# Substitutions in an antibody Fv against a sigma-70 region 4 protein

The target is the RNA polymerase sigma-70 region 4 domain-containing protein from Acidaminobacter.

Target sequence: METENKLQTPEALESRIQVLLDRQLFDDTESNLIRLRYGIGIEQPLPPSEIARVMKIKAKVLEALVDQVDRKIFNHLKNEL

Starting Fv, numbered sequentially along each chain: VH: QVQLTESGPGLVAPSQSLSITCTVSGFSLNSHFLHWVRQPPGKGLEWLVVISDEDTKVYNSALKSRLSISKDNSKSQVFLKMNSLQTDDTAMYYCARDKGFKYWGQGTTLTVSS VL: DIELTQSPATLSVTPGDSVSLSCRASQSVLNFLHWYQQKSHESPRLLIKYASESVSGIPSRFSGSGSGTDFTLSINSVETEDFGMYFCQQSLVFWYTFGGGTKLEIK

The two are predicted to dock like this:
Amino acid sequence: METENKLQTPEALESRIQVLLDRQLFDDTESNLIRLRYGIGIEQPLPPSEIARVMKIKAKVLEALVDQVDRKIFNHLKNEL
Amino acid sequence: QVQLTESGPGLVAPSQSLSITCTVSGFSLNSHFLHWVRQPPGKGLEWLVVISDEDTKVYNSALKSRLSISKDNSKSQVFLKMNSLQTDDTAMYYCARDKGFKYWGQGTTLTVSS
Amino acid sequence: DIELTQSPATLSVTPGDSVSLSCRASQSVLNFLHWYQQKSHESPRLLIKYASESVSGIPSRFSGSGSGTDFTLSINSVETEDFGMYFCQQSLVFWYTFGGGTKLEIK
């Protein structure tokens, strides 16, 4: 099976991630991270250091969580890739 | 320790196919993404393809018709195949891990020449 | 595809100078922008991830800034080992792209 990336703009990516959030594929912590990282429902996305501060977690914990979230998003969007 | 090692045929004639292998150690392909990136002599980097931890594949759109990627988790290997080679496919071919590529192989040179 | 345009193509400096390298994206990549250094006959080396985040083992004279479409890699007090190629790379839209590179060379 062939996968083609159809997410050509940040707006298209944001729309697809919002669908994943609405399907409740992420826990509250993951969802919060996704919104901050991808700028969903906020004025602009936050850099990792600001996310760590806002979420009150250590940088190493955030690094692992970011990796986990990014992989889940990538794999769930496989029909758009 | 994380290691990636590319291996391939070195020299291939035009119109033939390339098959190159990235052998990894120090991590599992079940938990990481693997990318192929190439660099023609004296030129910049060109991203080719990624295969995810769950076998989701995304190809460079300009090369998609000629590329395929697969992996064998039990052998810790990722395979790149490229068909219909031309002389401008001559390049160093690298594999790299994850999103911000901290880990790269040393590269393997492919020369396409008659 | 998202195009990344790096400028200048070549930057000639004297060791000790401070410099800035530019990467411009054809559309927003948020902060999903990474910087690499490549010396002759070597694999690329990750310098900065996610626009501005440090990478373990990289000297502190390297820093990154920017968001959206305009990004800058800054090298404070260039050292002789810093000469080489610099590439930016985006990872937002899943078919990652590299900029064309900036060559940093001794004046």
């Amino acid at each position: 099976m062939e996968t083609e990336n159809k997410l050509q703009t940040p707006e298209a990516l944001e729309s697809r991630i919002q669908v994943l959030l609405d399907r409740q594929l992420f826990d509250d912590t993951e969802s919060n991270l996704i919104r901050l990282r991808y700028g969903i429902g906020i004025e602009q996305p936050l850099p990792p250091s600001e996310i760590a501060r806002v979420m009150k977690i250590k940088a190493k914990v955030l690094e692992a969580l970011v990796d986990q979230v990014d992989r889940k998003i990538f794999n769930h969007l496989k029909n758009e890739l | 320790q994380v290691q990636l090692t590319e291996s391939g045929p070195g020299l291939v004639a035009p119109s033939q196919s390339l098959s190159i292998t990235c052998t990894v150690s120090g991590f599992s392909l079940n938990s990481h993404f693997l990318h192929w990136v190439r660099q023609p002599p004296g030129k910049g980097l060109e991203w080719l393809v990624v295969i995810s931890d769950e076998d989701t594949k995304v190809y460079n759109s300009a090369l998609k018709s000629r590329l395929s990627i697969s992996k064998d988790n039990s052998k810790s290997q990722v395979f790149l195949k490229m068909n219909s080679l031309q002389t401008d496919d001559t390049a160093m071919y690298y594999c790299a891990r994850d999103k911000g590529f901290k880990y790269w192989g040393q590269g393997t040179t492919l020369t396409v020449s008659s | 595809d998202i195009e990344l345009t790096q400028s200048p193509a070549t930057l000639s400096v004297t060791p000790g100078d401070s410099v800035s390298l530019s990467c411009r994206a054809s559309q927003s990549v948020l902060n999903f922008l990474h910087w690499y250094q490549q010396k002759s006959h070597e694999s690329p080396r990750l310098l900065i991830k996610y626009a501005s985040e440090s990478v373990s083992g990289i000297p502190s004279r390297f820093s990154g800034s920017g968001s959206g479409t305009d990004f800058t890699l800054s090298i404070n007090s260039v050292e002789t080992e810093d000469f080489g190629m610099y590439f930016c790379q985006q990872s937002l839209v899943f078919w990652y792209t590299f900029g064309g590179g900036t060559k940093l060379e001794i004046k």

All structures and binding effects here come from computed models of the complex and their interfaces, not from measurement.

1. Light-chain Y50K, applied to the starting Fv, is predicted to yield a far looser binder. Y50, in CDR-L2, lies against target R37, and with lysine there the complex cannot be modelled reliably. An aromatic ring is a good partner for arginine, so the likely problem is that a favorable contact gives way to repulsion between positive charges. The starting Fv remains the baseline.

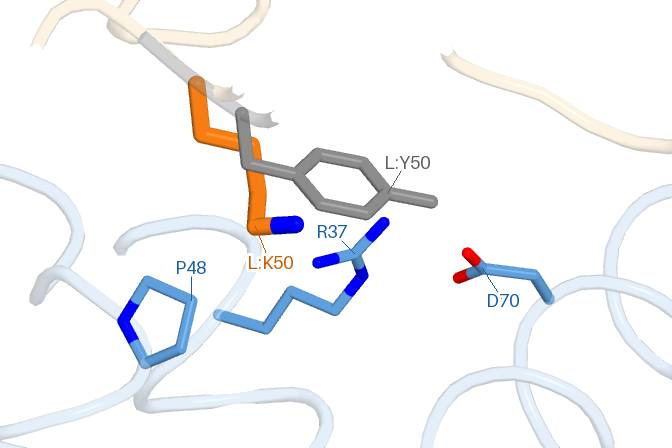
Light-chain Y50K with target R37, P48 and D70, showing the old side chain in gray, the new one in orange and the target residues in blue. Throughout, dashed lines are the polar contacts of just the one model drawn; the discussion ignores those that don't recur across predictions.

2. The heavy-chain E54Y form is predicted to grip the target much less tightly. E54, in CDR-H2, rests against target N75, while the mutant settles into no trustworthy arrangement on the target. A bulky, rigid ring may be hard to fit beside this helix, although there are no new contacts to check that against. The glutamate stays.

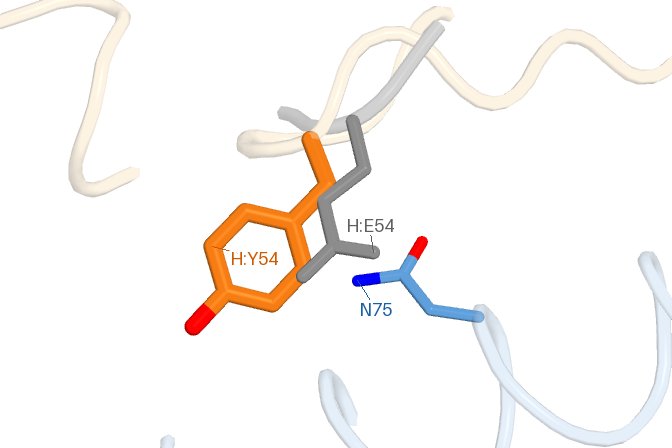
Heavy-chain E54Y with target N75.

3. With heavy-chain E54I, the modelled hold on the target is essentially unchanged. Isoleucine meets target N75 as the glutamate does, which suggests that this contact needs no negative charge. Nearby, heavy-chain T56 gains a hydrogen bond to target N75 and heavy-chain V58 reaches target K78, but they bring no clear benefit, and the substitution is not kept.

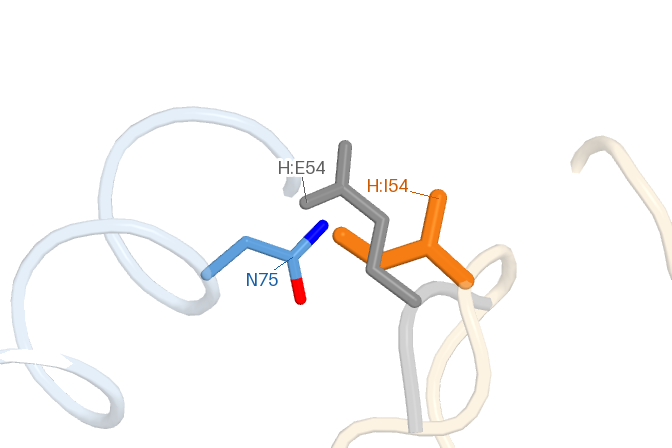
Heavy-chain E54I with target N75.

4. The heavy-chain Y59F mutant is expected to bind on par with the baseline. Neither ring at this CDR-H2 position makes a lasting contact with the target, so removing the hydroxyl probably matters little. Elsewhere, the heavy-chain S31 backbone gains a hydrogen bond to target R71, and light-chain F94 leaves target L7. The baseline stands.

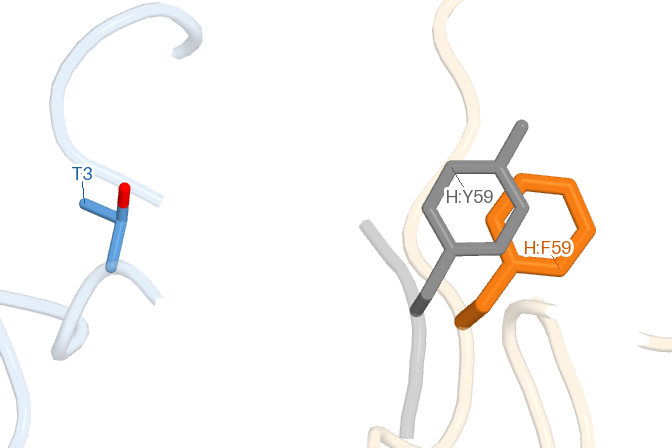
Heavy-chain Y59F with target T3.

5. Heavy-chain E54H yields a looser binder in the prediction. Histidine keeps the contact with target N75 and even adds a hydrogen bond to it. However, light-chain K49 loses its salt bridge to target E63, and heavy-chain D98 comes close to the like-charged target D67. Since tyrosine also does badly and isoleucine is tolerated, I suspect that a ring here disturbs the wider fit. The substitution is dropped.

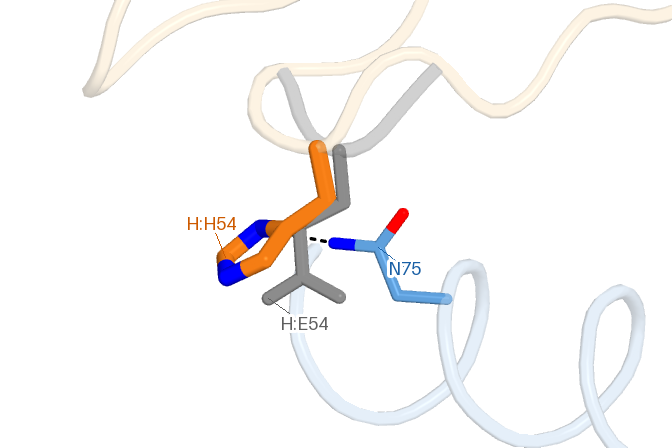
Heavy-chain E54H with target N75.

6. The heavy-chain T56V form is predicted to grip the target more tightly. T56, in CDR-H2, sits against target F74 and K78; valine keeps both and also meets target N75. Replacing a hydroxyl with a methyl preserves the branched shape and probably better suits the phenyl ring and the aliphatic stretch of the lysine. Light-chain E53 also gains contacts with target P47 and S49, including a hydrogen bond to the serine. This mutant becomes the baseline.

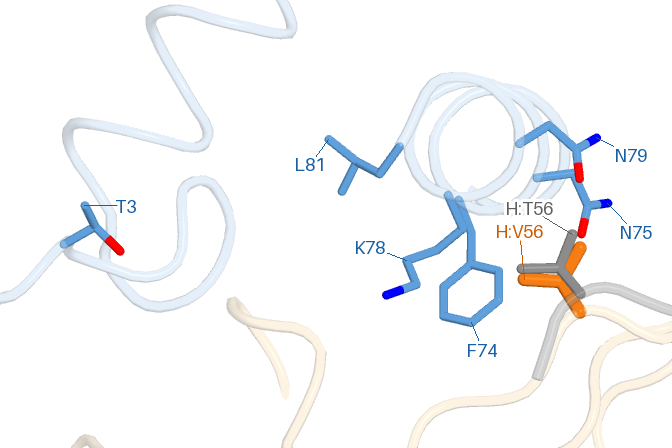
Heavy-chain T56V with target residues including F74, N75 and K78.

7. With light-chain N31Y, the computed hold on the target tightens. N31, in CDR-L1, hydrogen-bonds to the backbone of target L46, whereas tyrosine lies along target P45, L46 and P47. Aromatic rings pair well with prolines, and covering this nonpolar loop seems to be worth more than the lost bond, even though light-chain E53 gives up target P47. The substitution joins heavy-chain T56V in the baseline.

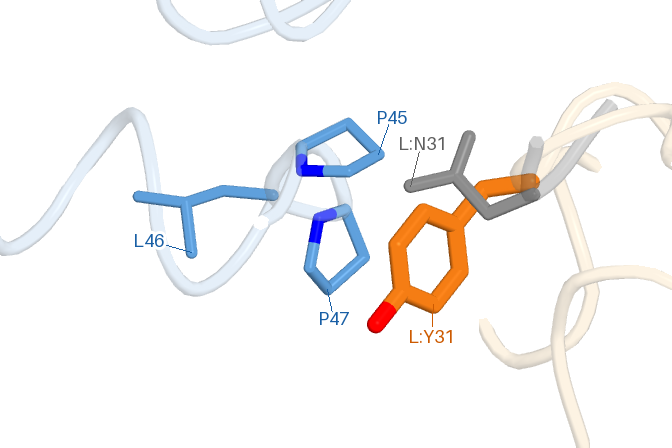
Light-chain N31Y with target P45, L46 and P47.

8. The heavy-chain F101K mutant is expected to bind about as well as the baseline. Neither side chain at this CDR-H3 position engages the target consistently. Light-chain V93 gains target L13 and light-chain F94 gains target L77 and K78, while heavy-chain K99 loses both its salt bridge to target D70 and its unfavorable approach to target R37. These indirect shifts may offset one another, and the lysine is not adopted.

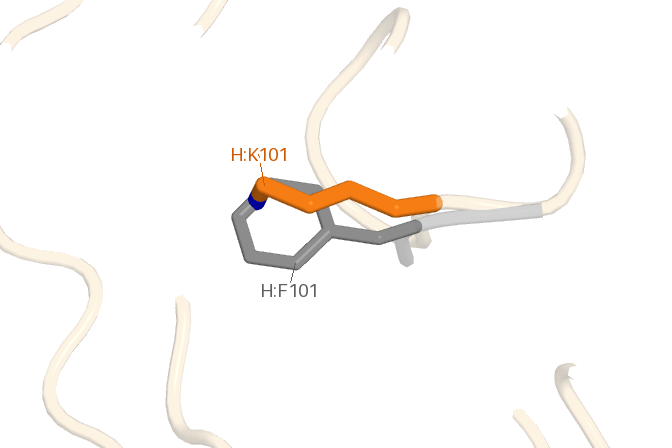
Heavy-chain F101K, with no target residue near enough to draw.

9. Light-chain F94W yields a binder predicted to be equivalent to the baseline. F94, in CDR-L3, contacts target F74, and tryptophan keeps that contact while extending to target L81. Meanwhile, light-chain V93 loses target T9. This hydrophobic patch appears to accept the larger ring without rewarding it, so phenylalanine stays.

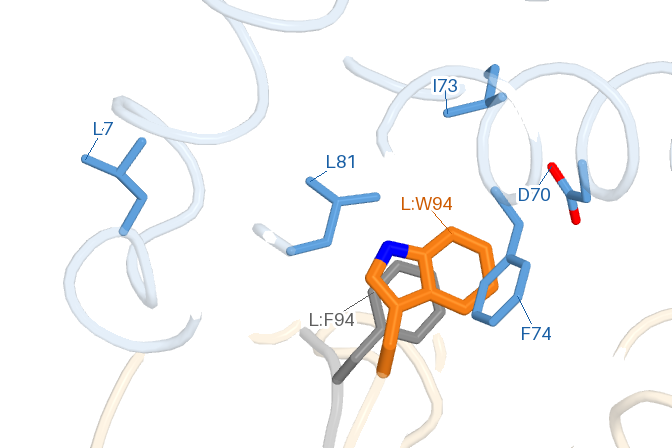
Light-chain F94W with target residues including L7, F74 and L81.

10. The light-chain L92H form grips the target less tightly in the model. L92, in CDR-L3, nestles among target P10, L13 and Y38. Histidine fails to hold Y38, and light-chain Y50 loses both its packing and its hydrogen bond with target R37. A polar ring is probably a poor match for this largely nonpolar site, with effects that spread to the neighboring arginine. Leucine is retained.

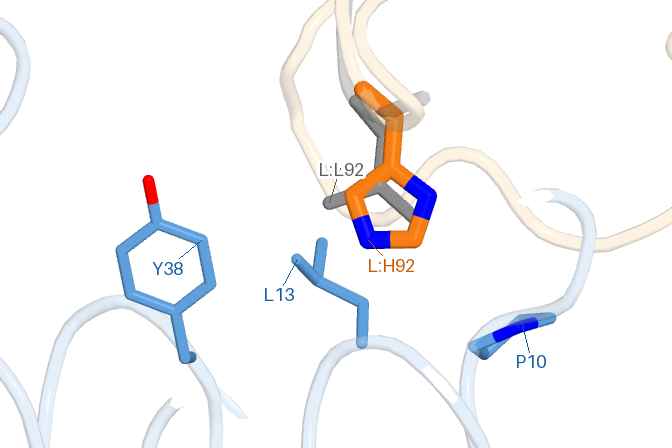
Light-chain L92H with target P10, L13 and Y38.

11. With heavy-chain F33I, the predicted hold is about the same. Both side chains at this CDR-H1 position lie against target R71 and F74, and the mutant adds a hydrogen bond from the heavy-chain S31 backbone to target R71. Hydrophobic bulk seems sufficient here, with or without a ring. The baseline keeps its phenylalanine.

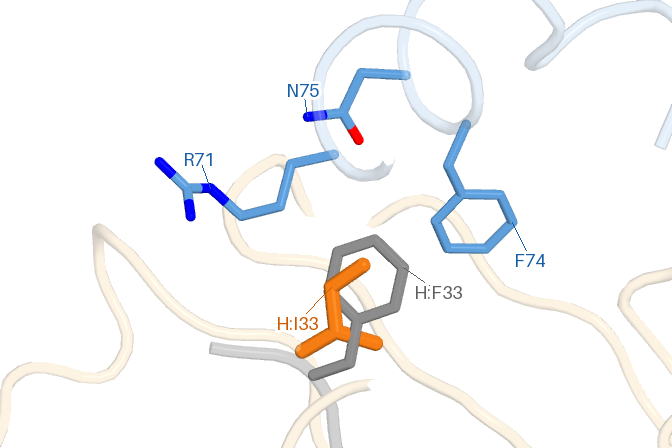
Heavy-chain F33I with target R71, F74 and N75.

12. The heavy-chain D53V mutant is expected to show binding on par with the baseline. D53, in CDR-H2, forms a salt bridge with target R71 and a hydrogen bond to target N75, whereas valine only leans on the arginine. Heavy-chain E54 takes over the salt bridge, which may explain why losing such a well-matched aspartate costs so little. The substitution is not carried forward.

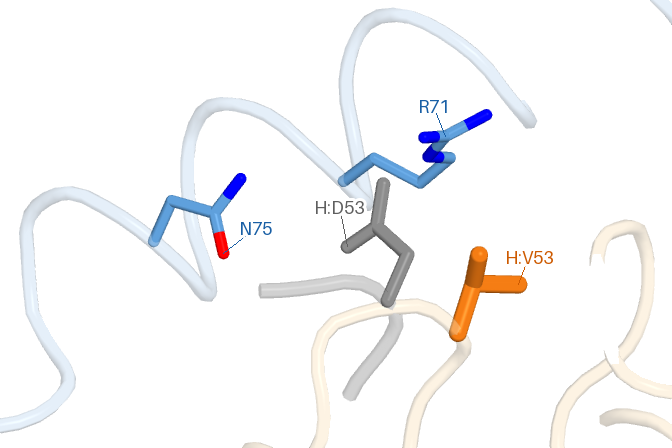
Heavy-chain D53V with target R71 and N75.

13. Heavy-chain K57G is computed to yield a binder comparable to the baseline. K57, in CDR-H2, only grazes target E4, and glycine makes no persistent contact. The loop's other contacts reshuffle, with heavy-chain E54 replacing heavy-chain S52 as a hydrogen-bond partner of target N75. The lysine apparently contributes little, but removing it brings no gain, so it stays.

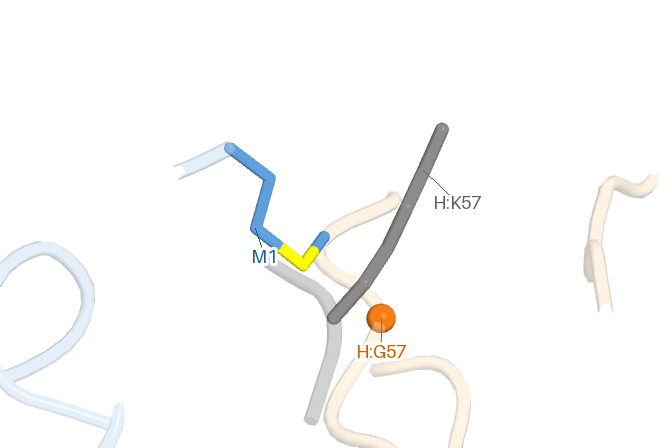
Heavy-chain K57G with target M1.

14. The light-chain W95I form is predicted to grip the target more tightly. W95, in CDR-L3, rests on target Q8; isoleucine instead contacts target E4 and hydrogen-bonds to Q8 through its own backbone. Light-chain Q27 gains a hydrogen bond to the target Q8 backbone and light-chain V93 reaches target L13, although light-chain L92 loses target P10 and Y38. The smaller side chain plausibly lets the target's N-terminal segment settle into better hydrogen-bonding geometry. This mutant becomes the baseline.

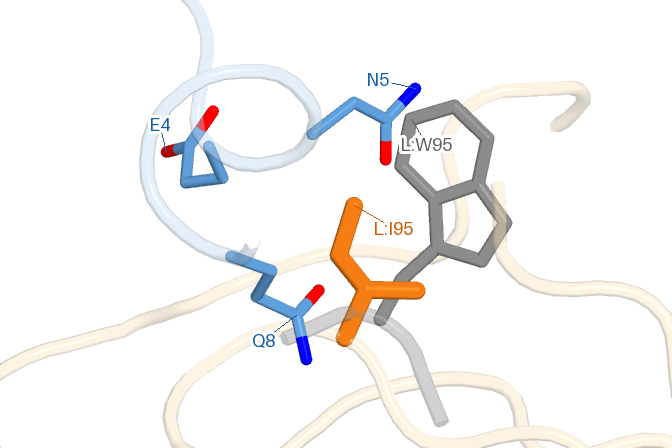
Light-chain W95I with target E4, N5 and Q8.

15. With light-chain L30N, the modelled hold on the target loosens. L30, in CDR-L1, spans target Y38 and P45, but asparagine reaches only the proline. The hydrogen bond from light-chain Q27 to target Q8 also goes, while light-chain L92 recovers target P10 and Y38. An amide is close to leucine in size, so its polarity is the likelier fault between these rings. Leucine is kept.

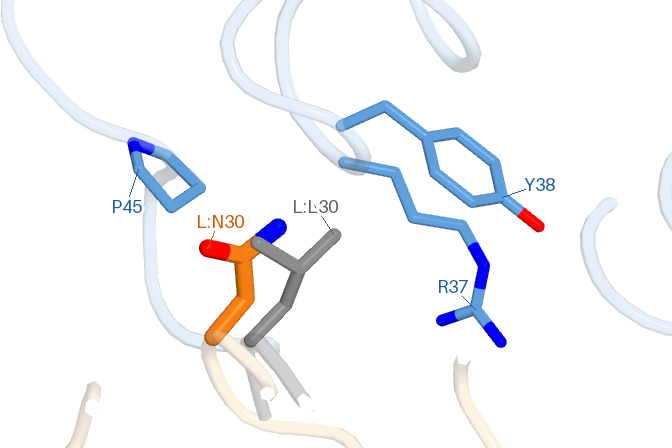
Light-chain L30N with target R37, Y38 and P45.

16. The heavy-chain K99G mutant is expected to match the baseline in binding. K99, in CDR-H3, forms a salt bridge with target D70 but also sits close to the positive target R37. Glycine removes the attraction and the repulsion together, and the effects may roughly cancel. The baseline is unchanged.

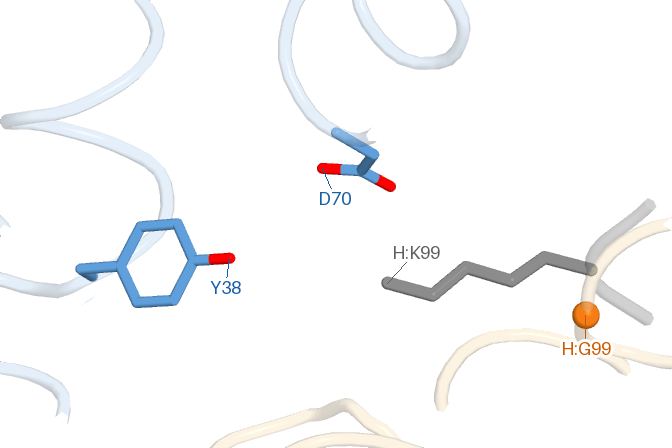
Heavy-chain K99G with target Y38 and D70.

17. Heavy-chain F101K, applied to a baseline that now carries light-chain W95I, is predicted to yield a looser binder. Again, neither residue has a stable contact with the target, and the only loss is between light-chain F94 and target Q8. The contacts do not really explain why a substitution that is neutral in mutant 8 is costly here. It is not kept.

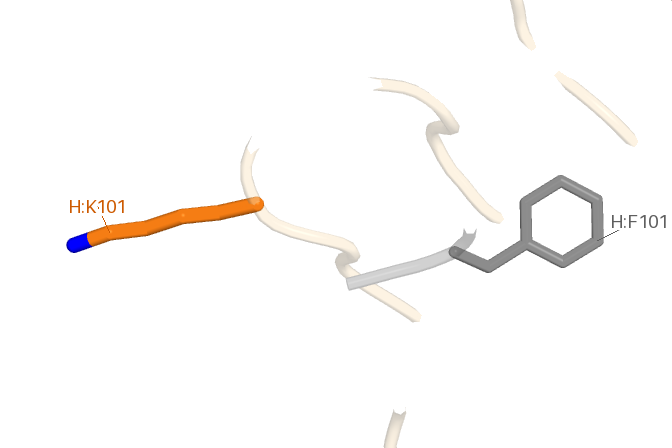
Heavy-chain F101K, with the old binder superimposed on the new pose and no target residue near enough to draw.

The best design carries heavy-chain T56V and light-chain N31Y/W95I. It is predicted to bind far better than the starting Fv, and its interface is modelled with confidence.

Final Fv: VH: QVQLTESGPGLVAPSQSLSITCTVSGFSLNSHFLHWVRQPPGKGLEWLVVISDEDVKVYNSALKSRLSISKDNSKSQVFLKMNSLQTDDTAMYYCARDKGFKYWGQGTTLTVSS VL: DIELTQSPATLSVTPGDSVSLSCRASQSVLYFLHWYQQKSHESPRLLIKYASESVSGIPSRFSGSGSGTDFTLSINSVETEDFGMYFCQQSLVFIYTFGGGTKLEIK

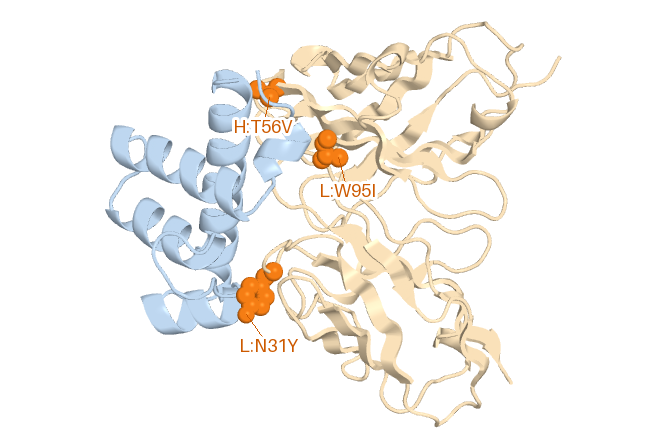
The whole final complex, with the target in pale blue, the binder in pale orange, and heavy-chain T56V and light-chain N31Y/W95I as orange spheres.

The predictions favor a binder that covers the target's exposed rings with nonpolar side chains. Target F74 is surrounded by heavy-chain F33, V50, V56 and V58 and light-chain F94. Valine is preferred to threonine at heavy-chain 56, while heavy-chain 33 also accepts isoleucine and light-chain 94 tryptophan. Around target L13, Y38 and the P45 to P47 loop, the models favor leucines at light-chain 30 and 92 and tyrosine at light-chain 31. Target R37 is better served by tyrosine than lysine at light-chain 50, and the segment around target Q8 by isoleucine than tryptophan at light-chain 95.

Polar contacts complete the modelled interface: heavy-chain S52 and D53 with target N75, heavy-chain D53 with target R71, heavy-chain K99 with target D70, and light-chain K49 and E53 with target E63 and S49, respectively. The charges at heavy-chain 53 and 99 can each be removed at little predicted cost. The predictions argue against a positive charge at light-chain 50, polar replacements for light-chain L30 and L92, aromatic rings at heavy-chain 54 and, in the final background, lysine at heavy-chain 101.